Scientist: The target is a bacterial anti-sigma factor antagonist: MQQITTGDFQVIDNCLMIRLPEEIDHHGAGIICENADKYLLREDVGNVVFDFENTRFMDSSGIGLIMGRYRKISCFGGRVYAIHVDRQIQKIFRLSGLNKIVEVLES

The starting binder is this nanobody: QVQLQESGGGLVQAGGSLRLSCAVSGITLSIYDMYWYRQAPGKQRELVAIILSSGSIYYADSAKGRFTISRDNTKNTVYLQMDNLKPEDTAVYYCNADNYDYGYWGQGTQVTVSS

Predicted complex (target, then binder):
């Protein structure tokens, strides 16, 4: 059973893997941002992968979470990726402009 | 209209201290997450310290125990106190303000630590 506000975090090689919750709202986005930023202090973290497997919805706070991490990772010379992006999330990416900065990986 | 201006850098001998300041105008500091980054010659920029709008503080392992981030909301200024400086700390230090909508950078201040 997944908590609404928490993500799952794992570092694999130089990538921070973030498994996002079912819904990303203002409160949850803040918690995810704080936890992600702690990992970005590590020298062996230079890229971020957002995993949308469980995610059905996100609001503007979720969009900001991703954009903010993009701004930070770009300073490291790294990339932001997304996996398990379904049709609904793809629409959000297009409407928000995230499709221009996040590299969607096919599964 | 938004400006972040770092100051307090300079040349210091190993073991010495410096206090960096980041004066912020055009935004209200208390609603932004504030970050210190540094970039050594020939290296990628790295994150050194974080003070969140919530007040939570985090440090890179290389900075723990030696660096202290703080903020003064009445002066709209963020500080980085750097003690027991080492030659490896030589870098340009950058202040960064970020929230969900916007991110801003200063121009940087040079810190040089001689042995």
């Amino acid at each position: 059973m997944q908590q609404i506000t928490t993500g799952d975090f794992q570092v694999i090689d130089n990538c921070l893997m973030i498994r996002l919750p079912e819904e990303i709202d203002h409160h949850g986005a803040g918690i995810i941002c704080e936890n992600a930023d702690k990992y970005l202090l590590r020298e062996d973290v230079g890229n971020v992968v957002f995993d949308f497997e469980n995610t059905r919805f996100m609001d503007s706070s979720g969009i900001g979470l991703i954009m903010g991490r993009y701004r930070k990772i770009s300073c490291f010379g790294g990339r932001v990726y997304a996996i398990h992006v379904d049709r609904q999330i793809q629409k959000i990416f297009r409407l928000s402009g995230l499709n221009k900065i996040v590299e969607v990986l096919e599964s | 209209q938004v400006q972040l201006q770092e100051s307090g850098g300079g040349l210091v001998q190993a073991g010495g201290s410096l206090r960096l300041s980041c004066a912020v105008s055009g935004i209200t500091l208390s609603i932004y997450d504030m970050y210190w980054y540094r970039q050594a010659p020939g290296k990628q920029r790295e994150l050194v310290a974080i003070i969140l709008s919530s007040g939570s503080i985090y440090y890179a392992d290389s900075a723990k125990g030696r660096f202290t981030i703080s903020r003064d909301n009445t002066k709209n200024t963020v500080y980085l106190q750097m003690d027991n400086l080492k030659p490896e700390d030589t870098a340009v230090y950058y202040c960064n303000a970020d929230n969900y909508d916007y991110g801003y950078w200063g121009q940087g201040t040079q810190v040089t630590v001689s042995s």

Where do they meet?

Colleague: On a mostly helical surface. Numbering runs sequentially along each chain, without an antibody scheme. In the binder's CDR3, Tyr100 lies against target Cys33 and Gly64, and Asp98 pairs with target Arg71 and Lys72. CDR1 and CDR2 cover target Glu34, Asp37, Lys38 and Leu41, while the framework reaches target Leu40, Cys75 and Phe76. All structures and outcomes here are computed, and none is confirmed by experiment.

Scientist: What happens with phenylalanine in place of Tyr59, phenylalanine in place of Asp101 and methionine in place of Tyr102?

Colleague: This mutant is predicted to improve binding and becomes the parent sequence. Asp101 only grazes target Arg71, whereas Phe101 rests against target Ser60. Positions 59 and 102 stay at the fringe, near target Leu41 and Arg71 respectively. The new packing may help, but no change is isolated.

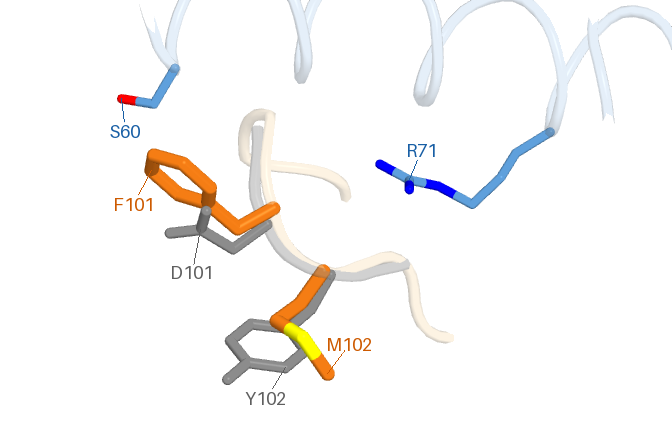
Phenylalanine in place of Asp101 and methionine in place of Tyr102, with old side chains gray, new ones orange, and target Ser60 and Arg71 blue. Dashes in these pictures mark polar contacts in a single prediction; the text counts only contacts that most of the models share.

Scientist: And isoleucine in place of Phe59, with arginine in place of Tyr100?

Colleague: That is predicted to impair binding severely, so the parent sequence stays. Tyr100 sits among target His26, Ala29, Cys33 and Gly64 and hydrogen-bonds to the backbone of target Gly30. The mutant has no reliable placement. A charge may suit that largely nonpolar spot poorly, though position 59 changes too.

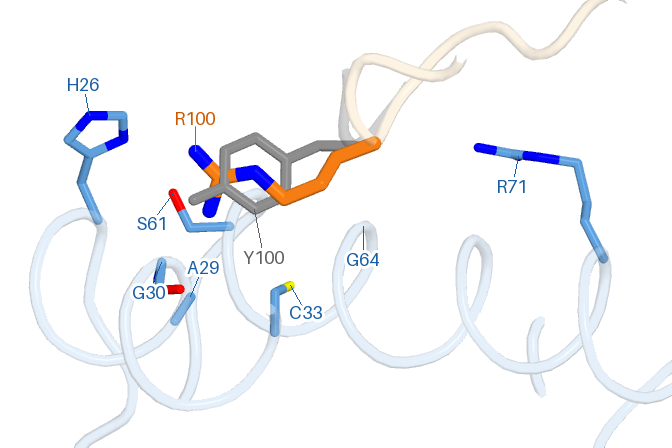
Arginine in place of Tyr100, near target His26, Ala29, Cys33 and Gly64.

Scientist: What about phenylalanine in place of Tyr35 and leucine in place of Tyr100?

Colleague: Predicted binding is impaired, and neither is kept. Phe35 still lies against target Asp37 and Lys72 but lacks the hydroxyl that bonds to Asp37. Leu100 touches target His26, Ala29 and Gly30, losing Cys33, Gly64 and the backbone bond. Binder Tyr58 also leaves target Glu34, although Asp98 gains a salt bridge to target Arg69. Either change could be responsible.

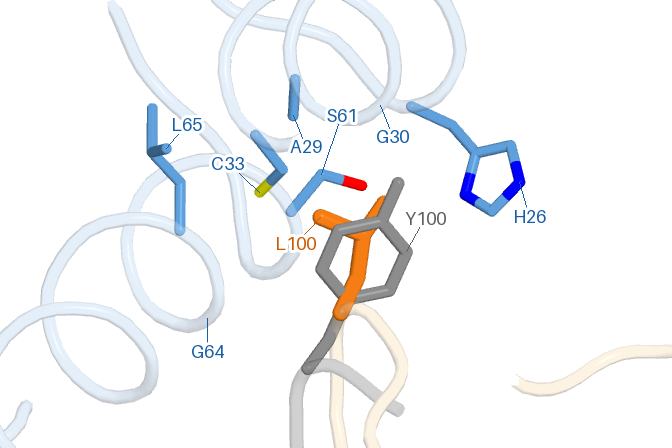
Leucine in place of Tyr100, near target His26, Ala29 and Gly30.

Scientist: Suppose the only change is phenylalanine in place of Tyr100.

Colleague: It is predicted to improve binding, and Phe100 joins the parent sequence. The hydrogen bond to target Gly30 disappears, but the ring keeps its other neighbours and now nestles against target Gly30 and Ser61. Presumably this spot values a close aromatic fit more than the hydroxyl's bond.

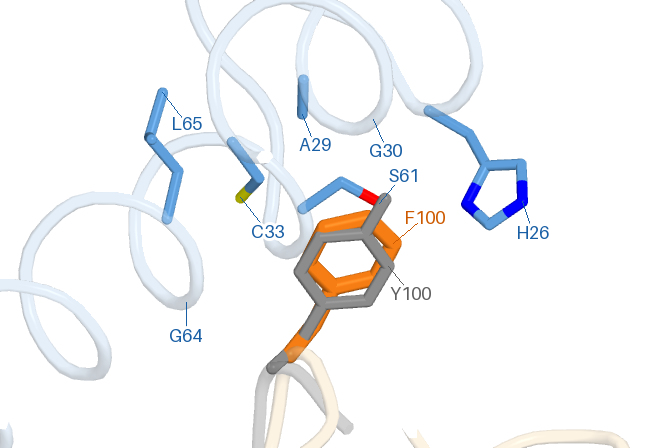
Phenylalanine in place of Tyr100, near target Gly30, Cys33, Ser61 and Gly64.

Scientist: How about glutamate in place of Asp98 and valine in place of Met102?

Colleague: Together they are predicted to improve binding, and both carry forward. Asp98 bridges to target Arg71 and Lys72. The longer Glu98 pairs only with Arg71, and binder Tyr37 gains a hydrogen bond to Lys72. Valine, like methionine, merely brushes Arg71. The rearranged polar contacts could explain the gain, but the changes cannot be separated.

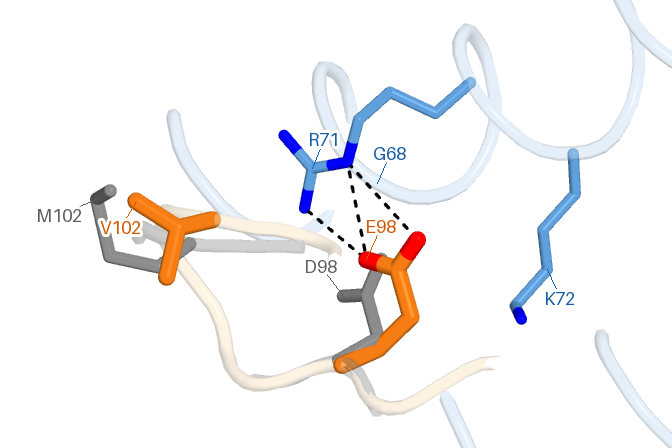
Glutamate in place of Asp98 and valine in place of Met102, near target Arg71 and Lys72.

Scientist: Take phenylalanine in place of Leu52, tyrosine in place of Phe59 and aspartate in place of Gly103.

Colleague: Predicted binding is about the same, so the parent sequence stands. Phe52 adds target Asp37 to leucine's contact with Glu34, and Tyr59 remains peripheral. Asp103 forms a salt bridge with target Arg71, but binder Glu98 loses its own and sits near the like-charged Asp37. Gains and losses may cancel.

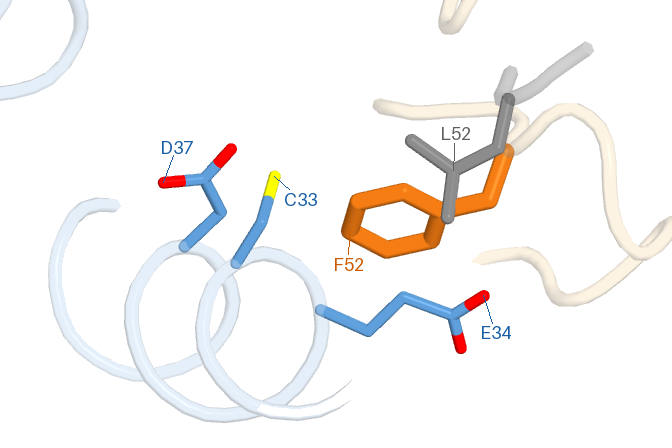
Phenylalanine in place of Leu52, near target Cys33, Glu34 and Asp37.

Scientist: What of asparagine in place of Ser56, tyrosine in place of Phe59 and glutamine in place of Asn99?

Colleague: They leave predicted binding essentially unchanged and are set aside. Asn56 hydrogen-bonds to target Glu34, which serine hardly reaches. Tyr59 stays marginal, and Gln99 loses a faint contact with target Arg71. Binder Phe101 gains target Ile63 and Gly64 while Phe100 slips off target Gly30 and Cys33, possibly an even trade.

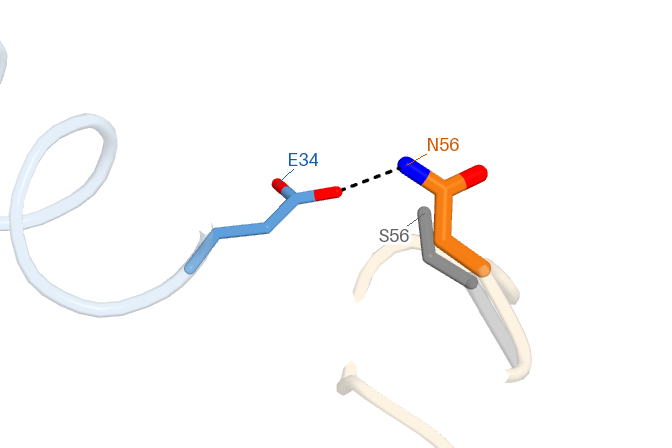
Asparagine in place of Ser56, near target Glu34.

Scientist: And serine in place of Tyr58?

Colleague: This mutant is predicted to impair binding and is dropped. Tyr58 hydrogen-bonds to target Glu34 and lies along both Glu34 and Lys38. Serine only skims target Lys38 and Leu41. It has a hydroxyl too, but is probably too short to replace that bond or the ring's surface.

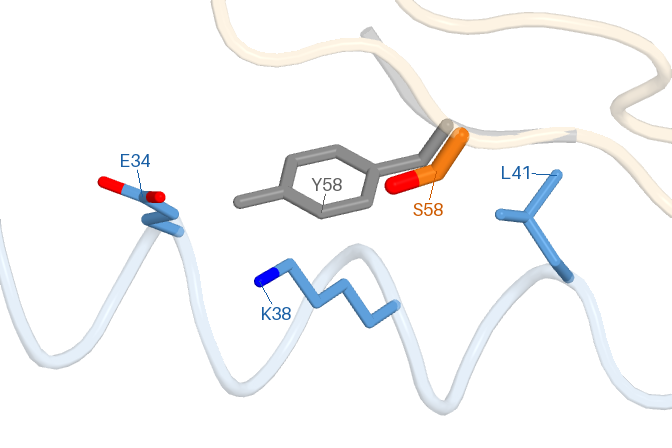
Serine in place of Tyr58, near target Glu34, Lys38 and Leu41.

Scientist: What does aspartate in place of Gly103 do alone?

Colleague: It makes little difference to predicted binding and is not kept. Glycine scarcely meets target Arg71, while aspartate lies against it and forms a salt bridge. Binder Glu98 loses its bridge to that arginine, so one acid appears to substitute for the other.

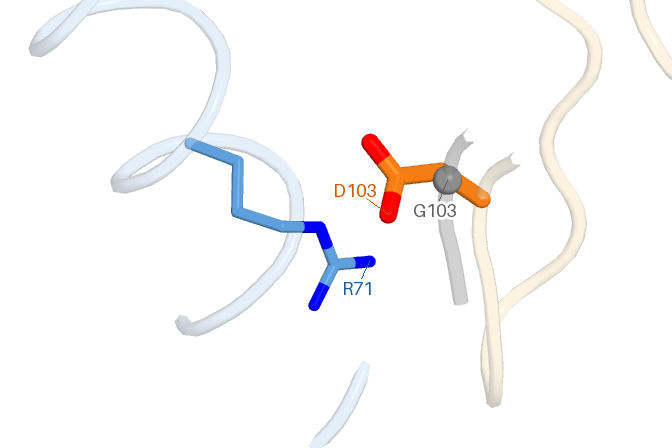
Aspartate in place of Gly103, near target Arg71.

Scientist: Consider phenylalanine in place of Leu52, serine in place of Tyr58 and tyrosine in place of Phe59.

Colleague: Modelled binding stays roughly level, and the parent sequence remains. Ser58 gives up tyrosine's hold on target Glu34 and Lys38, but Phe52 spreads across Glu34, Asp37 and Lys38. Tyr59 is still at the edge. The new ring may cover some of the surface that the old one vacates.

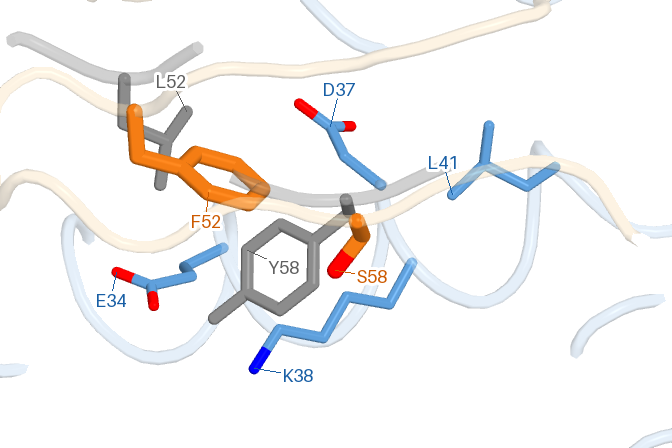
Phenylalanine in place of Leu52 and serine in place of Tyr58, near target Glu34, Asp37 and Lys38.

Scientist: And tyrosine in place of Phe59 with aspartate in place of Gly103?

Colleague: No clear shift in binding is predicted, so neither carries forward. Position 59 grazes target Leu41 either way. Asp103 bridges to target Arg71, and here binder Glu98 keeps its bridge too, but lies close to target Asp37. That repulsion might offset the added attraction.

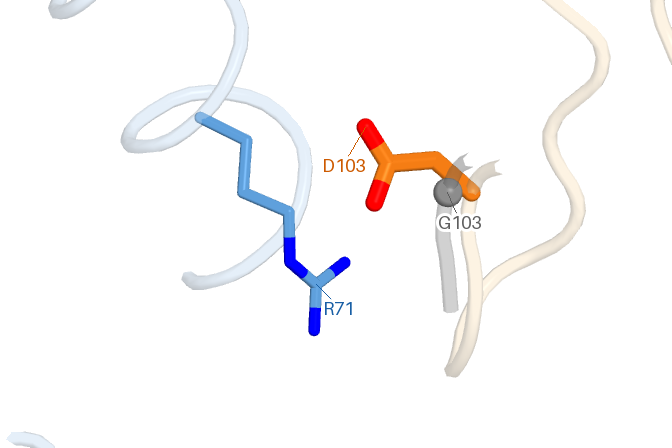
Aspartate in place of Gly103, beside target Arg71.

Scientist: What about glutamine in place of Glu98?

Colleague: It is predicted to impair binding greatly and is rejected. Glu98 forms a salt bridge with target Arg71, and without it the modelled complex is too uncertain to read. Glutamine is similar in size but neutral, which suggests that the negative charge is what matters.

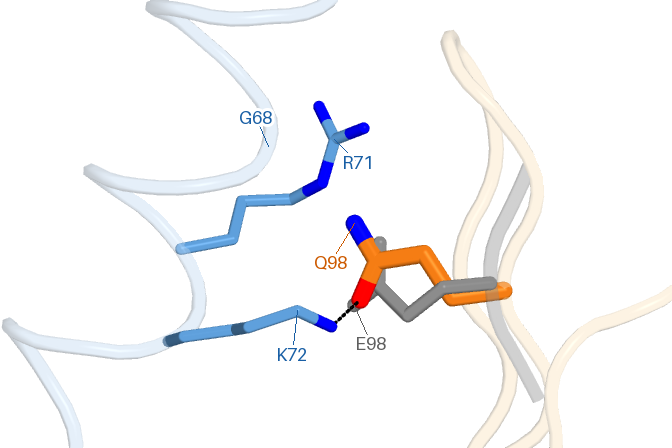
Glutamine in place of Glu98, near target Gly68, Arg71 and Lys72.

Scientist: And arginine in place of Phe100?

Colleague: Predicted binding is sharply impaired, so Phe100 stays. Arginine touches target His26 and Ser61 but abandons Ala29, Gly30, Cys33 and Gly64. Binder Tyr37 also loses its bond to target Lys72. A flexible, charged side chain seems a poor replacement for a flat ring among these small residues.

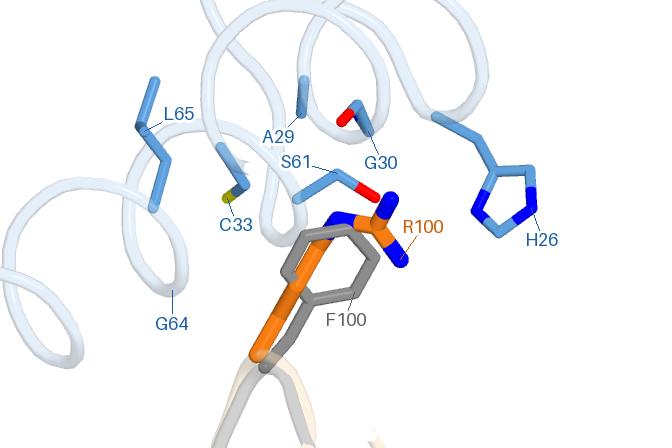
Arginine in place of Phe100, near target His26, Cys33, Ser61 and Gly64.

Scientist: How do tyrosine in place of Ile50, threonine in place of Phe100 and glutamate in place of Val102 fare?

Colleague: They are predicted to impair binding severely and are discarded. In the parent sequence, Ile50 rests on target Asp37 and Leu41, Phe100 occupies its niche, and Val102 brushes target Arg71. The mutant has no dependable structure to compare. Losing the ring is a plausible cause, but the other changes may contribute.

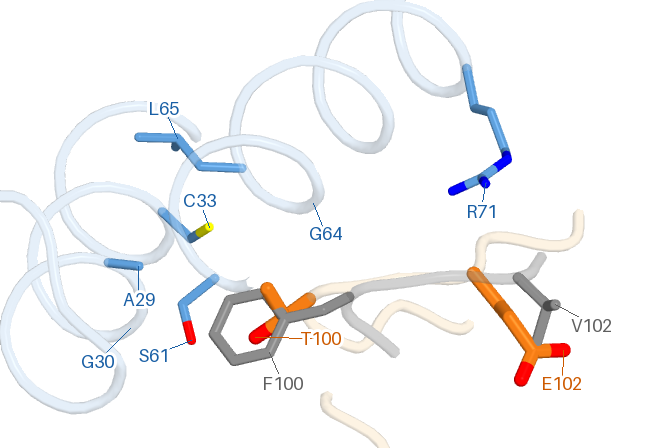
Threonine in place of Phe100 and glutamate in place of Val102, near target Cys33, Gly64 and Arg71.

Scientist: Take serine in place of Tyr58, aspartate in place of Asn99 and asparagine in place of Gly103.

Colleague: This combination is predicted to impair binding and is not adopted. Ser58 again lacks the bond to target Glu34, Asp99 finds no steady partner, and Asn103 hardly reaches target Arg71. Binder Glu98 loses its salt bridge with nothing replacing it. Both losses could matter.

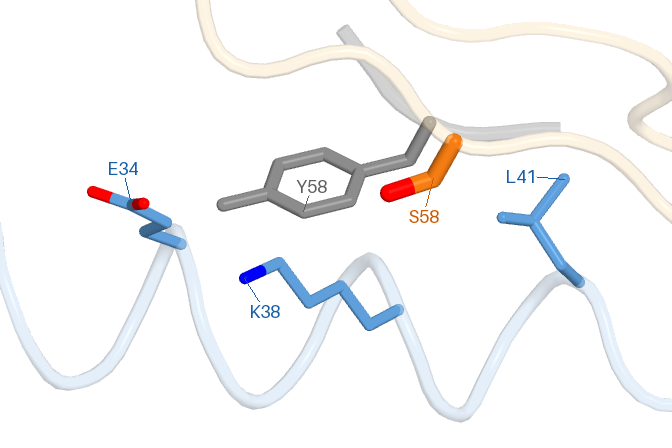
Serine in place of Tyr58, beside target Glu34, Lys38 and Leu41.

Scientist: What of threonine in place of Ile50, glycine in place of Asn99 and leucine in place of Phe101?

Colleague: A large impairment of binding is predicted, and the parent sequence holds. These changes alter the side chains that meet target Asp37, Leu41 and Ser60, and glycine may loosen CDR3. The mutant cannot be placed with confidence, however, so contacts do not identify the cause.

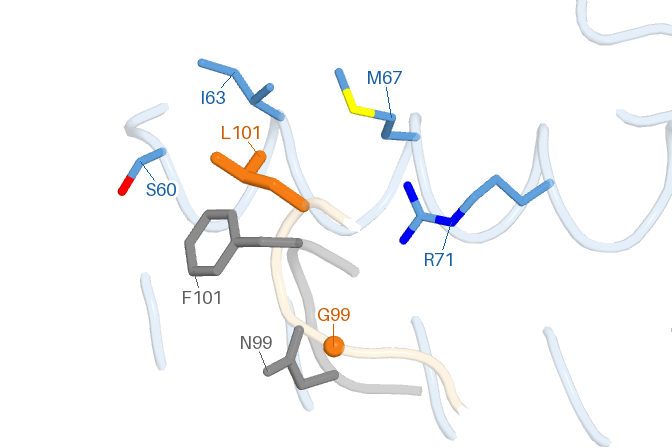
Leucine in place of Phe101 and glycine in place of Asn99, near target Ser60, Ile63, Met67 and Arg71.

Scientist: And alanine in place of Leu52?

Colleague: Binding is predicted to stay much the same, and leucine is retained. Alanine loses most of the contact with target Glu34, but binder Ser54 and Ser56 now hydrogen-bond to that glutamate, perhaps making up the difference.

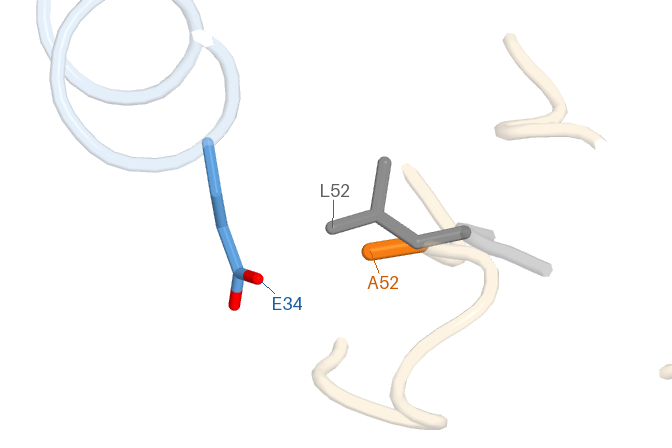
Alanine in place of Leu52, near target Glu34.

Scientist: What about phenylalanine in place of Leu52 with tyrosine in place of Phe59?

Colleague: The pair is predicted to impair binding heavily and is dropped. Phe52 extends from target Glu34 to Asp37, and Tyr59 stays peripheral. Target Lys72 trades its hydrogen bond from binder Tyr37 to Tyr35, and binder Ser56 gains one to Glu34. These contacts do not explain so large a loss, especially as the same pair is tolerated alongside Ser58 or Asp103.

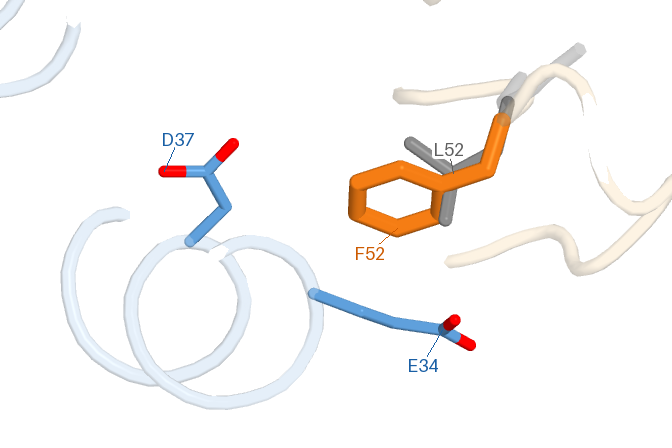
Phenylalanine in place of Leu52, near target Glu34 and Asp37.

Scientist: And phenylalanine in place of Leu52 with aspartate in place of Gly103?

Colleague: Predicted binding is about unchanged, so neither is adopted. Phe52 adds contact with target Asp37, and Asp103 bridges to target Arg71. Binder Ser54 and Asn96 gain hydrogen bonds to target Glu34 and Lys72 respectively. Against that, binder Tyr58 lets go of Glu34 and Glu98 nears Asp37, which may balance the gains.

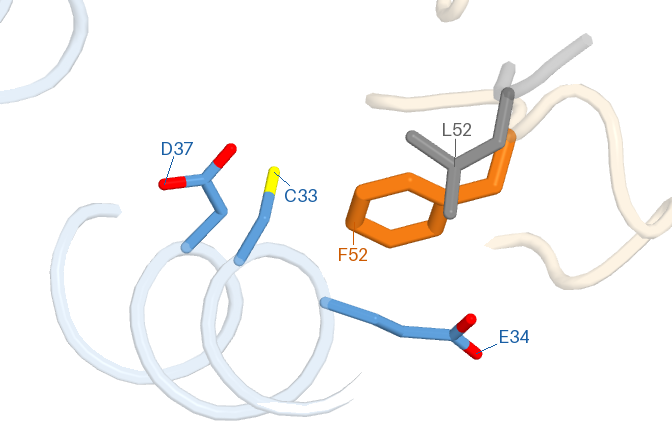
Phenylalanine in place of Leu52, beside target Cys33, Glu34 and Asp37.

Scientist: Which design comes out best overall?

Colleague: The one carrying Phe59, Glu98, Phe100, Phe101 and Val102: QVQLQESGGGLVQAGGSLRLSCAVSGITLSIYDMYWYRQAPGKQRELVAIILSSGSIYFADSAKGRFTISRDNTKNTVYLQMDNLKPEDTAVYYCNAENFFVGYWGQGTQVTVSS

It is predicted to bind far better than the starting nanobody, with moderate confidence in the modelled interface.

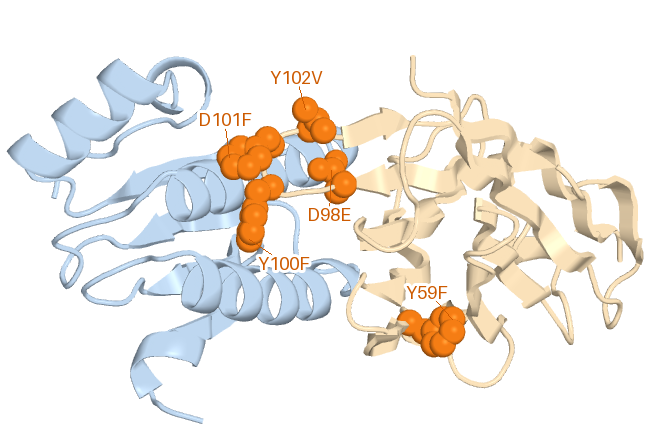
The final complex, with the target pale blue, the binder pale orange and side chains that differ from the start as orange spheres.

Scientist: So what does this target want from a binder?

Colleague: The predictions favor an aromatic ring at binder position 100, preferably phenylalanine, against target His26, Ala29, Gly30, Cys33 and Gly64. They also favor an acid at 98 facing target Arg71, and tyrosine at 58 along target Glu34 and Lys38. Single changes support each of these.

Other binder contacts look worth preserving, though none is tested alone: Phe101 on target Ser60, Ile50 on target Asp37 and Leu41, and the hydrogen bonds from Tyr35 and Tyr37 to target Asp37 and Lys72. The same goes for the framework's cover of target Leu40, Leu41, Cys75 and Phe76.

The predictions argue against arginine at 100, and less directly against leucine or threonine there. They also disfavor neutralizing 98 or shrinking 58 on its own. An extra acid at 103 brings no clear gain, and phenylalanine at 52 is neutral at best in the combinations seen. An added contact here often displaces an existing one, so each change is best judged across the whole interface.